# Antibody Fv design against endodeoxyribonuclease RusA

The target was endodeoxyribonuclease RusA from Cellulosilyticum.

Target sequence: MAIRFTVPGEPKGKARPRVFNQGGKSHAMTPQDTLSYESLVKWVFTNTMEARKLQGEIEAKIVAMYPIPKAMTKKNRQLIDEGKLHPTKKPDLDNVAKIILDSLNKVAFDDDSQVTRLIVEKHFSDNPRVEVTLIERFEKK

Starting Fv, numbered sequentially along each chain: VH: EVQLQESGAELMKPGASVKISCKATGYTDENYFIEWIKQRPGHSLEWIGEIDVNLGDTYYNEKVKGKVTFTADASSNTAYMQLSSLTSEDSAVYYCARSEFSTLYWGQGTTLTVSS VL: DIELTQSPATLSVTPGDSVSLSCRASQSIFTNLHWYQQKSHESPRLLIKYANERASGIPSRFSGSGSGTDFTLSINSVETEDFGVYFCQQSFKLPLTFGGGTKLDIK

Predicted complex (target, then binder):
């Protein structure tokens, strides 16, 4: 079972939770930008007709499309068009994967521990976005 | 670079069944879907549905339920579409297309003519 | 289903002219819109994906723009090989749907 959807806009990364030391308790906060992006990811997923809650083992492929800098040279633009030049800027791919998978908890799957294979890539694009594929592998019937 | 080769043109009588094949060559090991699209002169293109060739999962346009059946043979990278109980409304060019994040790379088409 | 309305239905031009073709979606599809060219007796060919990203091997005279519900395919300095039918396709929701097409004819 494969589910495909595209999150519009520049890739975002999961912000690291802050820990406050108040009276021997620790508090975690999620930055406001992270919450907004997570809501978008959920909304896009639930609006695809293929959307359903996956029960089995999951392979997730996440392709993050980063904006092309306006100062990019013609030579580098050609290398991008040929698939030979890739972004080396933030957000880092592990943080992109984190926010996508966290956003899908309790929506696409019960827990991201169901993800047994994760593929994450960076590419440049004139249309920044994150392309997500979830493949469910069932145990034998 | 993936190439799609569909089976040849078909001339059929009303009430018969037909099976159109779509073979992918130049394929990588990436998971992929084959979309099926109907083109009739003077009509908009119609999405019939899709099949995940490796997993065998199928999705049909609700408008074609009971008319169409998809199958696939992952070992030969071939998808099949069977149309049943043919009528003149089934006369069309049928395309298979490889779907990459829902953008389409089209085969050459199979012309189906249903005539009394 | 998401409806795609293309305009104009036919556009007659002389080689060297610049043209714009319109595709309008019945609801927001963000940038999940793709453009194809179909020449007579040929299969469709992908031109633009995700509203504005040219597919591999597509000449720079083709460009796309738009988001939400309104999208445009532009051809700068039309060449004789460009005549044919152009249609849009949305990928935001199943069923996949297509515009009715714009026929680009030689004047």
């Amino acid at each position: 079972m494969a589910i495909r959807f595209t999150v519009p806009g520049e890739p975002k990364g999961k912000a690291r939770p802050r820990v406050f030391n108040q009276g021997g308790k620790s508090h975690a906060m999620t930055p406001q930008d992270t919450l907004s992006y997570e809501s978008l990811v959920k909304w896009v997923f639930t609006n695809t007709m293929e959307a359903r809650k996956l029960q089995g083992e999951i392979e997730a492929k996440i392709v993050a499309m980063y904006p092309i800098p306006k100062a990019m040279t013609k030579k580098n633009r050609q290398l991008i068009d040929e698939g030979k030049l890739h972004p080396t800027k933030k957000p880092d791919l592990d943080n992109v994967a984190k926010i996508i998978l966290d956003s899908l908890n309790k929506v696409a799957f019960d827990d991201d521990s169901q993800v047994t294979r994760l593929i994450v890539e960076k590419h440049f694009s004139d249309n920044p976005r994150v392309e997500v594929t979830l493949i469910e592998r069932f145990e034998k019937k | 670079e993936v190439q799609l080769q569909e089976s040849g043109a078909e001339l059929m009588k009303p009430g018969a069944s037909v099976k159109i094949s779509c073979k992918a060559t130049g394929y990588t090991d990436e998971n992929y879907f084959i979309e099926w699209i109907k083109q009739r002169p003077g009509h908009s293109l119609e999405w019939i549905g899709e099949i995940d060739v490796n997993l065998g999962d199928t999705y049909y346009n609700e408008k074609v339920k009971g008319k169409v059946t998809f199958t696939a043979d992952a070992s030969s990278n071939t998808a099949y579409m069977q149309l049943s109980s043919l009528t003149s409304e089934d006369s069309a060019v049928y395309y298979c297309a490889r779907s990459e994040f829902s953008t389409l790379y089209w085969g050459q088409g199979t012309t189906l003519t249903v005539s009394s | 289903d998401i409806e795609l309305t293309q305009s104009p239905a036919t556009l007659s031009v002389t080689p060297g002219d610049s043209v714009s073709l319109s595709c309008r979606a019945s609801q927001s599809i963000f940038t999940n819109l793709h453009w194809y060219q179909q020449k007579s007796h040929e299969s469709p060919r992908l031109l633009i994906k995700y509203a504005n990203e040219r597919a591999s091997g597509i000449p720079s005279r083709f460009s796309g723009s738009g988001s939400g519900t309104d999208f445009t395919l532009s051809i700068n300095s039309v060449e004789t090989e460009d005549f044919g039918v152009y249609f849009c396709q949305q990928s935001f929701k199943l069923p996949l749907t297509f515009g009715g097409g714009t026929k680009l004819d030689i004047k």

The structures and binding effects described here are all model predictions, and experiments might show something different.

## Trial 1: heavy-chain Asn31Asp, Leu55Phe and Asp57Glu with light-chain Tyr50Glu

In the starting design, heavy-chain Asn31 rested against target Ile135. Heavy-chain Leu55 and Asp57 both touched target Met1, with Asp57 also hydrogen-bonding to its backbone. Light-chain Tyr50 lay against target Thr6, Asn127 and Arg129 and formed a hydrogen bond with Glu131.

Together, the four edits greatly reduced predicted binding, and the starting design was kept. The variant could not be placed reliably on the target, so its contacts were unknown. Replacing a well-packed tyrosine with a negative charge near target Glu131 was a plausible cause, but its effect could not be separated from those of the other edits.

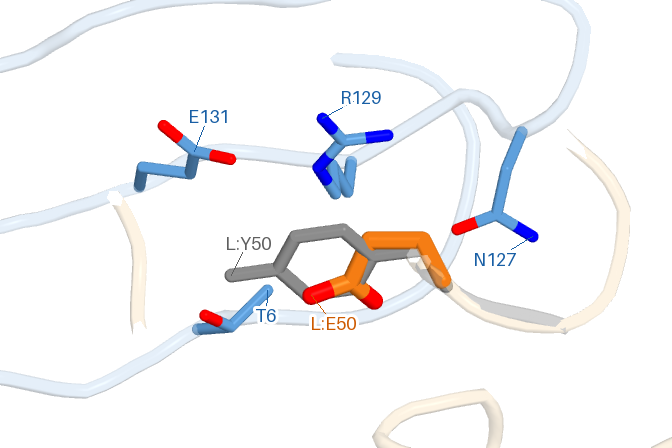
Light-chain Tyr50Glu laid onto the earlier design's pose, with the old side chain in gray, the new one in orange, and target Thr6, Asn127, Arg129 and Glu131 in blue. In every panel, a dashed line is a polar contact in that particular model; the text follows the consensus of the predictions, so the two can differ.

## Trial 2: heavy-chain Asn31His

The CDR-H1 asparagine that leaned on target Ile135 became histidine. Predicted binding improved greatly, making this the best design so far.

His31 still touched Ile135, and the differences appeared elsewhere. Heavy-chain Glu30 gained a salt bridge to target Arg117, though it also approached the like-charged Glu59, and heavy-chain Phe101 settled against target Arg4. Light-chain Tyr50 lost its hydrogen bond to target Glu131. The larger side chain may have seated the loop more favorably, but these mixed changes did not fully explain so large a gain.

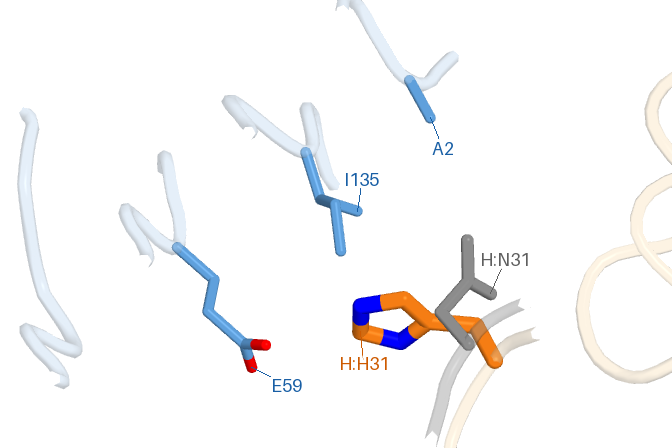
Heavy-chain Asn31His with target Ala2, Glu59 and Ile135.

## Trial 3: light-chain Phe92Asn

Asparagine replaced a CDR-L3 phenylalanine that sat against Trp43 and Thr48 on a target helix. The edit reduced predicted binding and was dropped.

Asn92 made no lasting contact with the target, and heavy-chain Phe101 lost its packing against target Arg4 and Phe5. A short polar amide was probably a poor substitute for a ring that could cover part of the tryptophan's broad nonpolar surface.

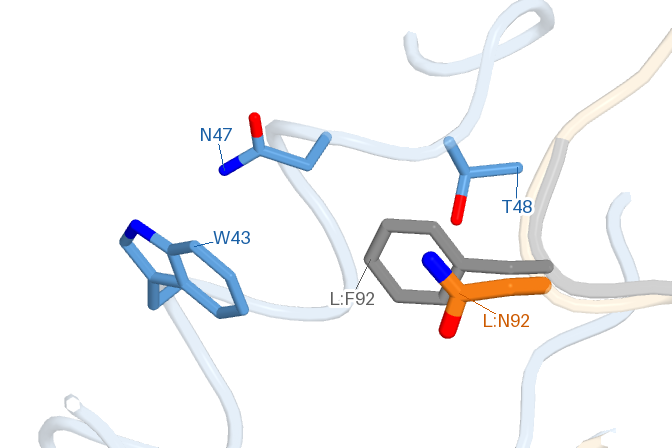
Light-chain Phe92Asn with target Trp43, Asn47 and Thr48.

## Trial 4: light-chain Thr31Ser

Thr31 in CDR-L1 formed a hydrogen bond with target Asn127, and the edit removed its methyl group while preserving the hydroxyl. Predicted binding was essentially unchanged, so threonine stayed.

Serine made the same hydrogen bond. Light-chain Asn52 gained packing against target Asp126, while light-chain Phe92 lost touch with target Thr48. The hydroxyl appeared to be the useful part of this side chain.

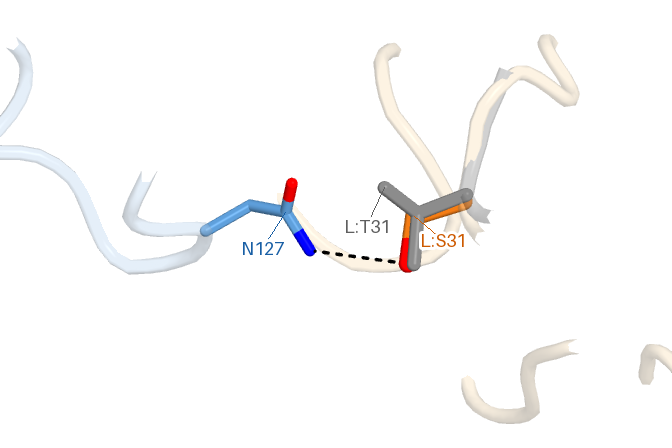
Light-chain Thr31Ser with target Asn127.

## Trial 5: light-chain Phe30Met

Methionine took the place of the CDR-L1 phenylalanine that covered a nonpolar patch formed by target Pro8, Leu40 and Trp43. Predicted binding was reduced, and phenylalanine was retained.

Met30 reached Pro8 and Trp43 but not Leu40, and heavy-chain Tyr59 lost a hydrogen bond to the backbone of target Ala2. Hydrophobicity alone seemed insufficient here. A flat, rigid ring probably matched the proline and tryptophan better than a flexible chain did.

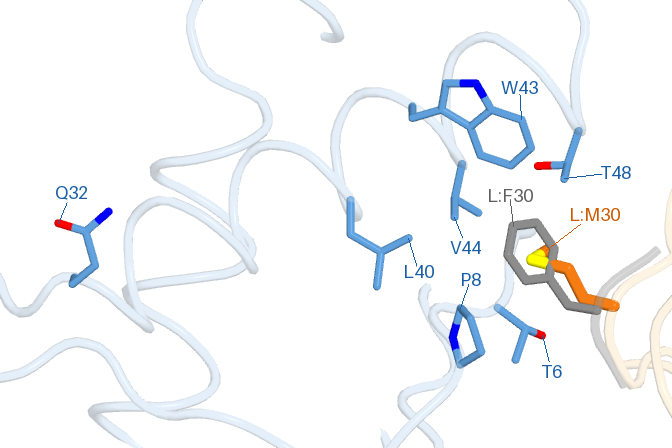
Light-chain Phe30Met with nearby target residues, including Pro8, Leu40 and Trp43.

## Trial 6: heavy-chain Phe101Gly

This edit removed a CDR-H3 side chain that lay across Arg4, Phe5, Glu131 and Val132 on the target's strands. The backbone of Phe101 also hydrogen-bonded to Arg4. With glycine, predicted binding was reduced, and the edit was set aside.

Gly101 only grazed target Glu131. Heavy-chain His31 gained a hydrogen bond to target Arg137, and light-chain Tyr50 gained packing and a hydrogen bond with Glu131, while light-chain Phe92 lost contact with target Thr48. The gains apparently could not make up for the missing ring, and glycine may also have loosened the loop.

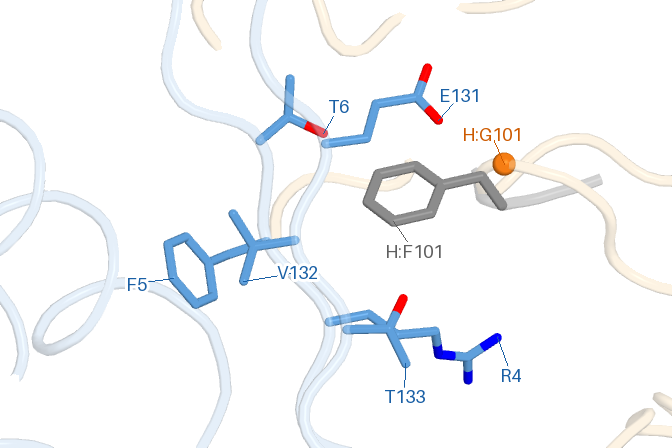
Heavy-chain Phe101Gly with target Arg4, Phe5, Thr6, Glu131, Val132 and Thr133.

## Trial 7: heavy-chain Glu50Met

Glu50 in CDR-H2, which formed a salt bridge with target Arg4, was exchanged for uncharged methionine. A large reduction in predicted binding followed, and the glutamate was kept.

No dependable structure of the complex emerged. Because this was a single edit, the loss could be assigned to position 50. The likely reason was that Arg4, enclosed by heavy-chain residues, needed this carboxylate to help balance its charge.

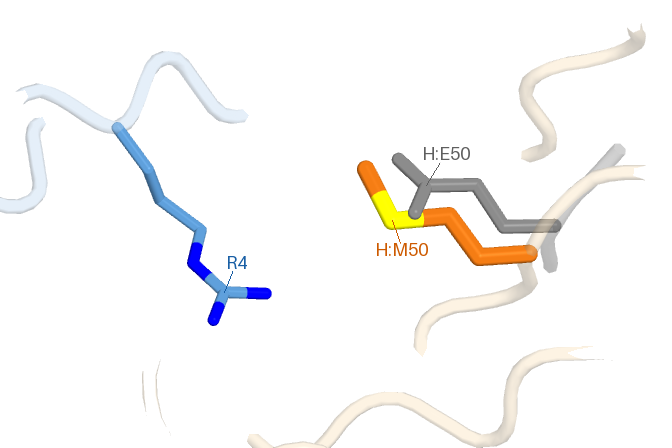
Heavy-chain Glu50Met with target Arg4.

## Trial 8: heavy-chain Glu50Asp and Leu55Tyr with light-chain Phe30Met and Asn52Gln

Before these edits, heavy-chain Glu50 paired with target Arg4, and heavy-chain Leu55 just brushed target Ile135. Light-chain Phe30 covered target Pro8, Leu40 and Trp43, and light-chain Asn52 hydrogen-bonded to the backbone of target Asp126.

The combination sharply reduced predicted binding, and none of it was carried forward. The variant's position on the target was too uncertain to assign contacts. Phe30Met had already been unfavorable alone, and aspartate may have been too short to reach Arg4 despite keeping the charge. Neither Glu50Asp nor the other two edits were tested separately.

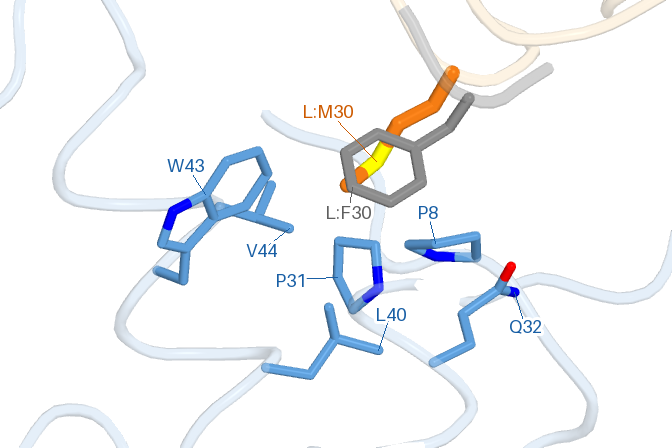
Light-chain Phe30Met with surrounding target residues, including Pro8, Leu40, Trp43 and Val44.

## Trial 9: heavy-chain Phe33Trp

The CDR-H1 phenylalanine resting on target Ala2 and Arg4 was enlarged to tryptophan. This reduced predicted binding, so the best design so far stood.

Trp33 touched the same residues, but heavy-chain Phe101 no longer packed against target Phe5. The bigger ring found no new partner and may have disturbed the fit of the neighboring CDR-H3.

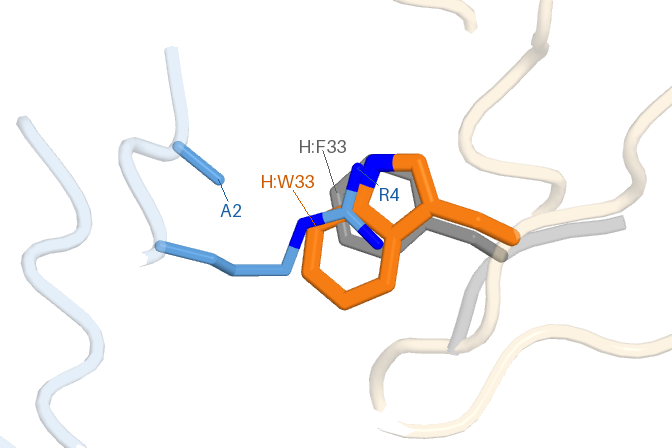
Heavy-chain Phe33Trp with target Ala2 and Arg4.

## Trial 10: heavy-chain Phe101His

Histidine replaced the CDR-H3 phenylalanine that spanned target Arg4, Phe5, Glu131 and Val132 and made a backbone hydrogen bond to Arg4. Predicted binding improved, and His101 joined heavy-chain His31 in the best design so far.

His101 kept the packing against Arg4, Glu131 and Val132. The hydrogen bond to Arg4 was gone, but new ones formed with target Thr6 and the backbone of Phe5. Taken with the glycine result, this suggested that the site favored a ring, especially one whose nitrogens could engage the strand's polar groups.

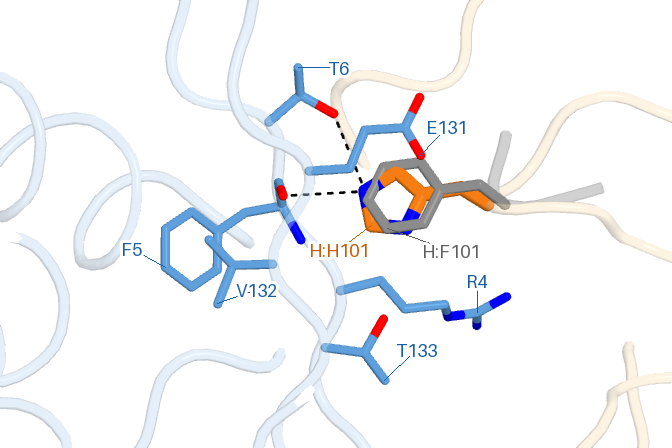
Heavy-chain Phe101His with target Arg4, Phe5, Thr6, Glu131, Val132 and Thr133.

## Trial 11: heavy-chain Tyr32Leu, Asp52Leu, Asp57Ser and Ser102Thr

Of these heavy-chain residues, Tyr32 had no persistent target contact, while Asp52 and Ser102 only skimmed target Ala2 and Arg4, respectively. Asp57 hydrogen-bonded to the backbone of target Met1.

The set improved predicted binding, and all four edits entered the best design so far. Leu52 now packed against target Ile135 and Thr102 against Arg4. Ser57 preserved the bond to Met1, and Leu32 still had no steady partner. Heavy-chain His31 also gained packing and a hydrogen bond with target Glu59, heavy-chain Tyr59 met target Met49, and light-chain Arg54 was no longer close to the like-charged target Arg77. Added nonpolar contact at positions 52 and 102 may have helped, but no edit could be credited individually.

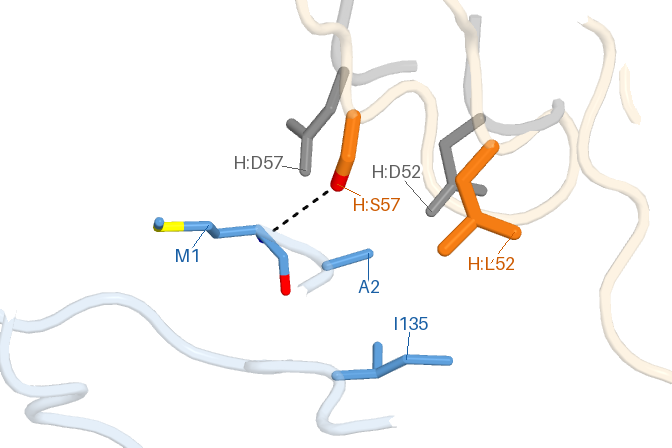
Heavy-chain Asp57Ser and Asp52Leu with target Met1, Ala2 and Ile135.

## Trial 12: heavy-chain Ser57Thr

The newly introduced CDR-H2 serine, hydrogen-bonded to the backbone of target Met1, became threonine. Predicted binding stayed about the same, and serine was retained.

Thr57 rested against Met1 without the hydrogen bond. Either one contact offset the other, or neither mattered much at the very end of the target chain.

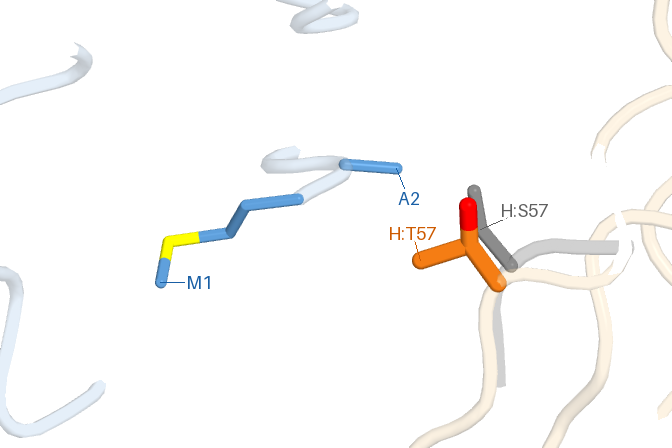
Heavy-chain Ser57Thr with target Met1 and Ala2.

## Trial 13: heavy-chain Phe33Asp

Aspartate was substituted for the CDR-H1 ring that touched target Ala2 and Arg4. The result was reduced predicted binding, and the edit was discarded.

Asp33 traded that packing for a salt bridge to Arg4, while heavy-chain Ser99 lost its hydrogen bond to the same arginine. Contacts also shifted around heavy-chain Tyr59 and His101 and light-chain Tyr50. With heavy-chain Glu35 and Glu50 already paired to Arg4, another carboxylate probably offered less than the ring had. Alongside the tryptophan result, this pointed to a preference for a nonpolar group of about phenylalanine's size.

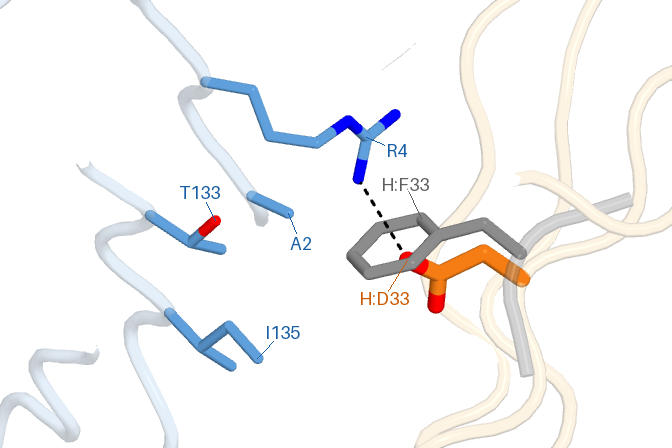
Heavy-chain Phe33Asp with target Ala2, Arg4, Thr133 and Ile135.

## Trial 14: heavy-chain Ser57Gly

Ser57, the hydrogen-bond partner of the target Met1 backbone, lost its side chain altogether. There was no appreciable change in predicted binding, and serine again stayed.

Gly57 had no stable contact with the target. Since serine, threonine and glycine fared alike, this position's contact with Met1 probably contributed little.

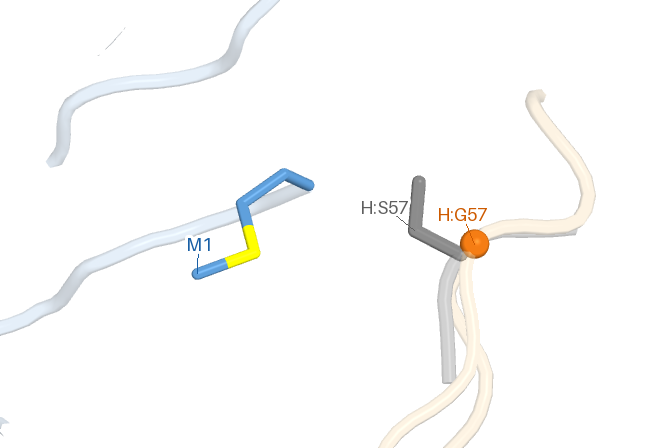
Heavy-chain Ser57Gly with target Met1.

## Trial 15: heavy-chain Leu52Asn and Thr102Ile with light-chain Asn52Met and Leu94Phe

Heavy-chain Leu52 and Thr102 lay against target Ile135 and Arg4, respectively. Light-chain Asn52 hydrogen-bonded to the backbone of target Asp126. Light-chain Leu94 touched target Met49 and shared a backbone-to-backbone hydrogen bond with Thr48.

Predicted binding was reduced, and none of the edits was kept. Heavy-chain Asn52 scarcely reached Ile135, whereas Ile102 contacted both Arg4 and Met49. Light-chain Met52 lay against target Asp126 and Asn127, and Phe94 stayed on Met49, but both positions lost their hydrogen bonds. Among other shifts, heavy-chain Ser99 lost its bond to Arg4. The new nonpolar contacts may not have repaid these losses, though each edit's share remained unknown.

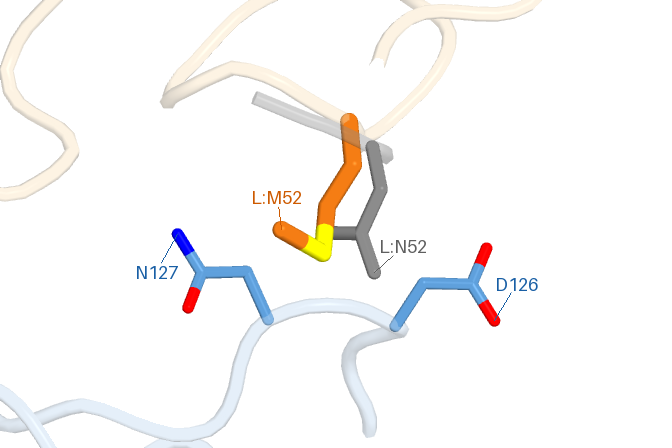
Light-chain Asn52Met with target Asp126 and Asn127.

## Final design

The best design overall came from trial 11. It carried heavy-chain Asn31His, Tyr32Leu, Asp52Leu, Asp57Ser, Phe101His and Ser102Thr, with the light chain unaltered. Its predicted binding was greatly improved over the start, and its interface was modelled with confidence.

Final sequences: VH: EVQLQESGAELMKPGASVKISCKATGYTDEHLFIEWIKQRPGHSLEWIGEILVNLGSTYYNEKVKGKVTFTADASSNTAYMQLSSLTSEDSAVYYCARSEHTTLYWGQGTTLTVSS VL: DIELTQSPATLSVTPGDSVSLSCRASQSIFTNLHWYQQKSHESPRLLIKYANERASGIPSRFSGSGSGTDFTLSINSVETEDFGVYFCQQSFKLPLTFGGGTKLDIK

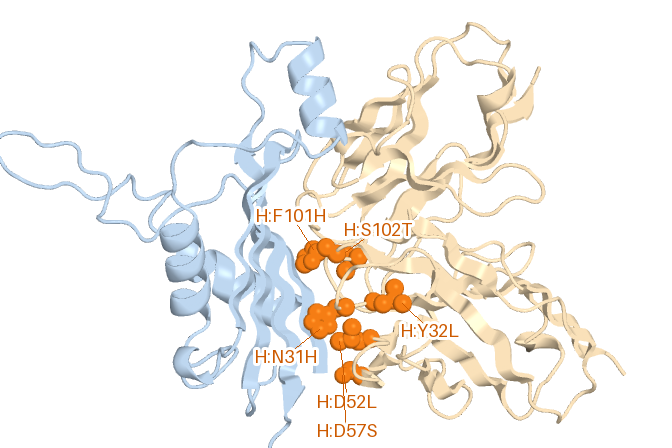
The whole final complex, with the target in pale blue, the binder in pale orange and the side chains that differ from the start as orange spheres.

## What the predictions favored against RusA

The predictions favored surrounding target Arg4 with both charge and packing: salt bridges from heavy-chain Glu35 and Glu50, a hydrogen bond from Ser99, and cover from Phe33, His101 and Thr102. Histidine suited heavy-chain positions 31 and 101, where in the final design it combined packing with hydrogen bonding. Heavy-chain Leu52 supplied a nonpolar partner for target Ile135, although it and Thr102 were supported only by grouped edits.

On the light chain, the predictions favored aromatic rings at positions 30 and 92 against target Trp43. Light-chain Thr31, Tyr50, Asn52 and Glu53 provided polar partners for the target stretch from Ser125 to Arg129. Either serine or threonine served at light-chain position 31, and heavy-chain position 57 accepted serine, threonine or glycine.

The changes to avoid, by these predictions, were losing the heavy-chain Glu50 salt bridge, enlarging heavy-chain Phe33 or trading it for another acid, and removing the rings at heavy-chain position 101 or light-chain positions 30 and 92.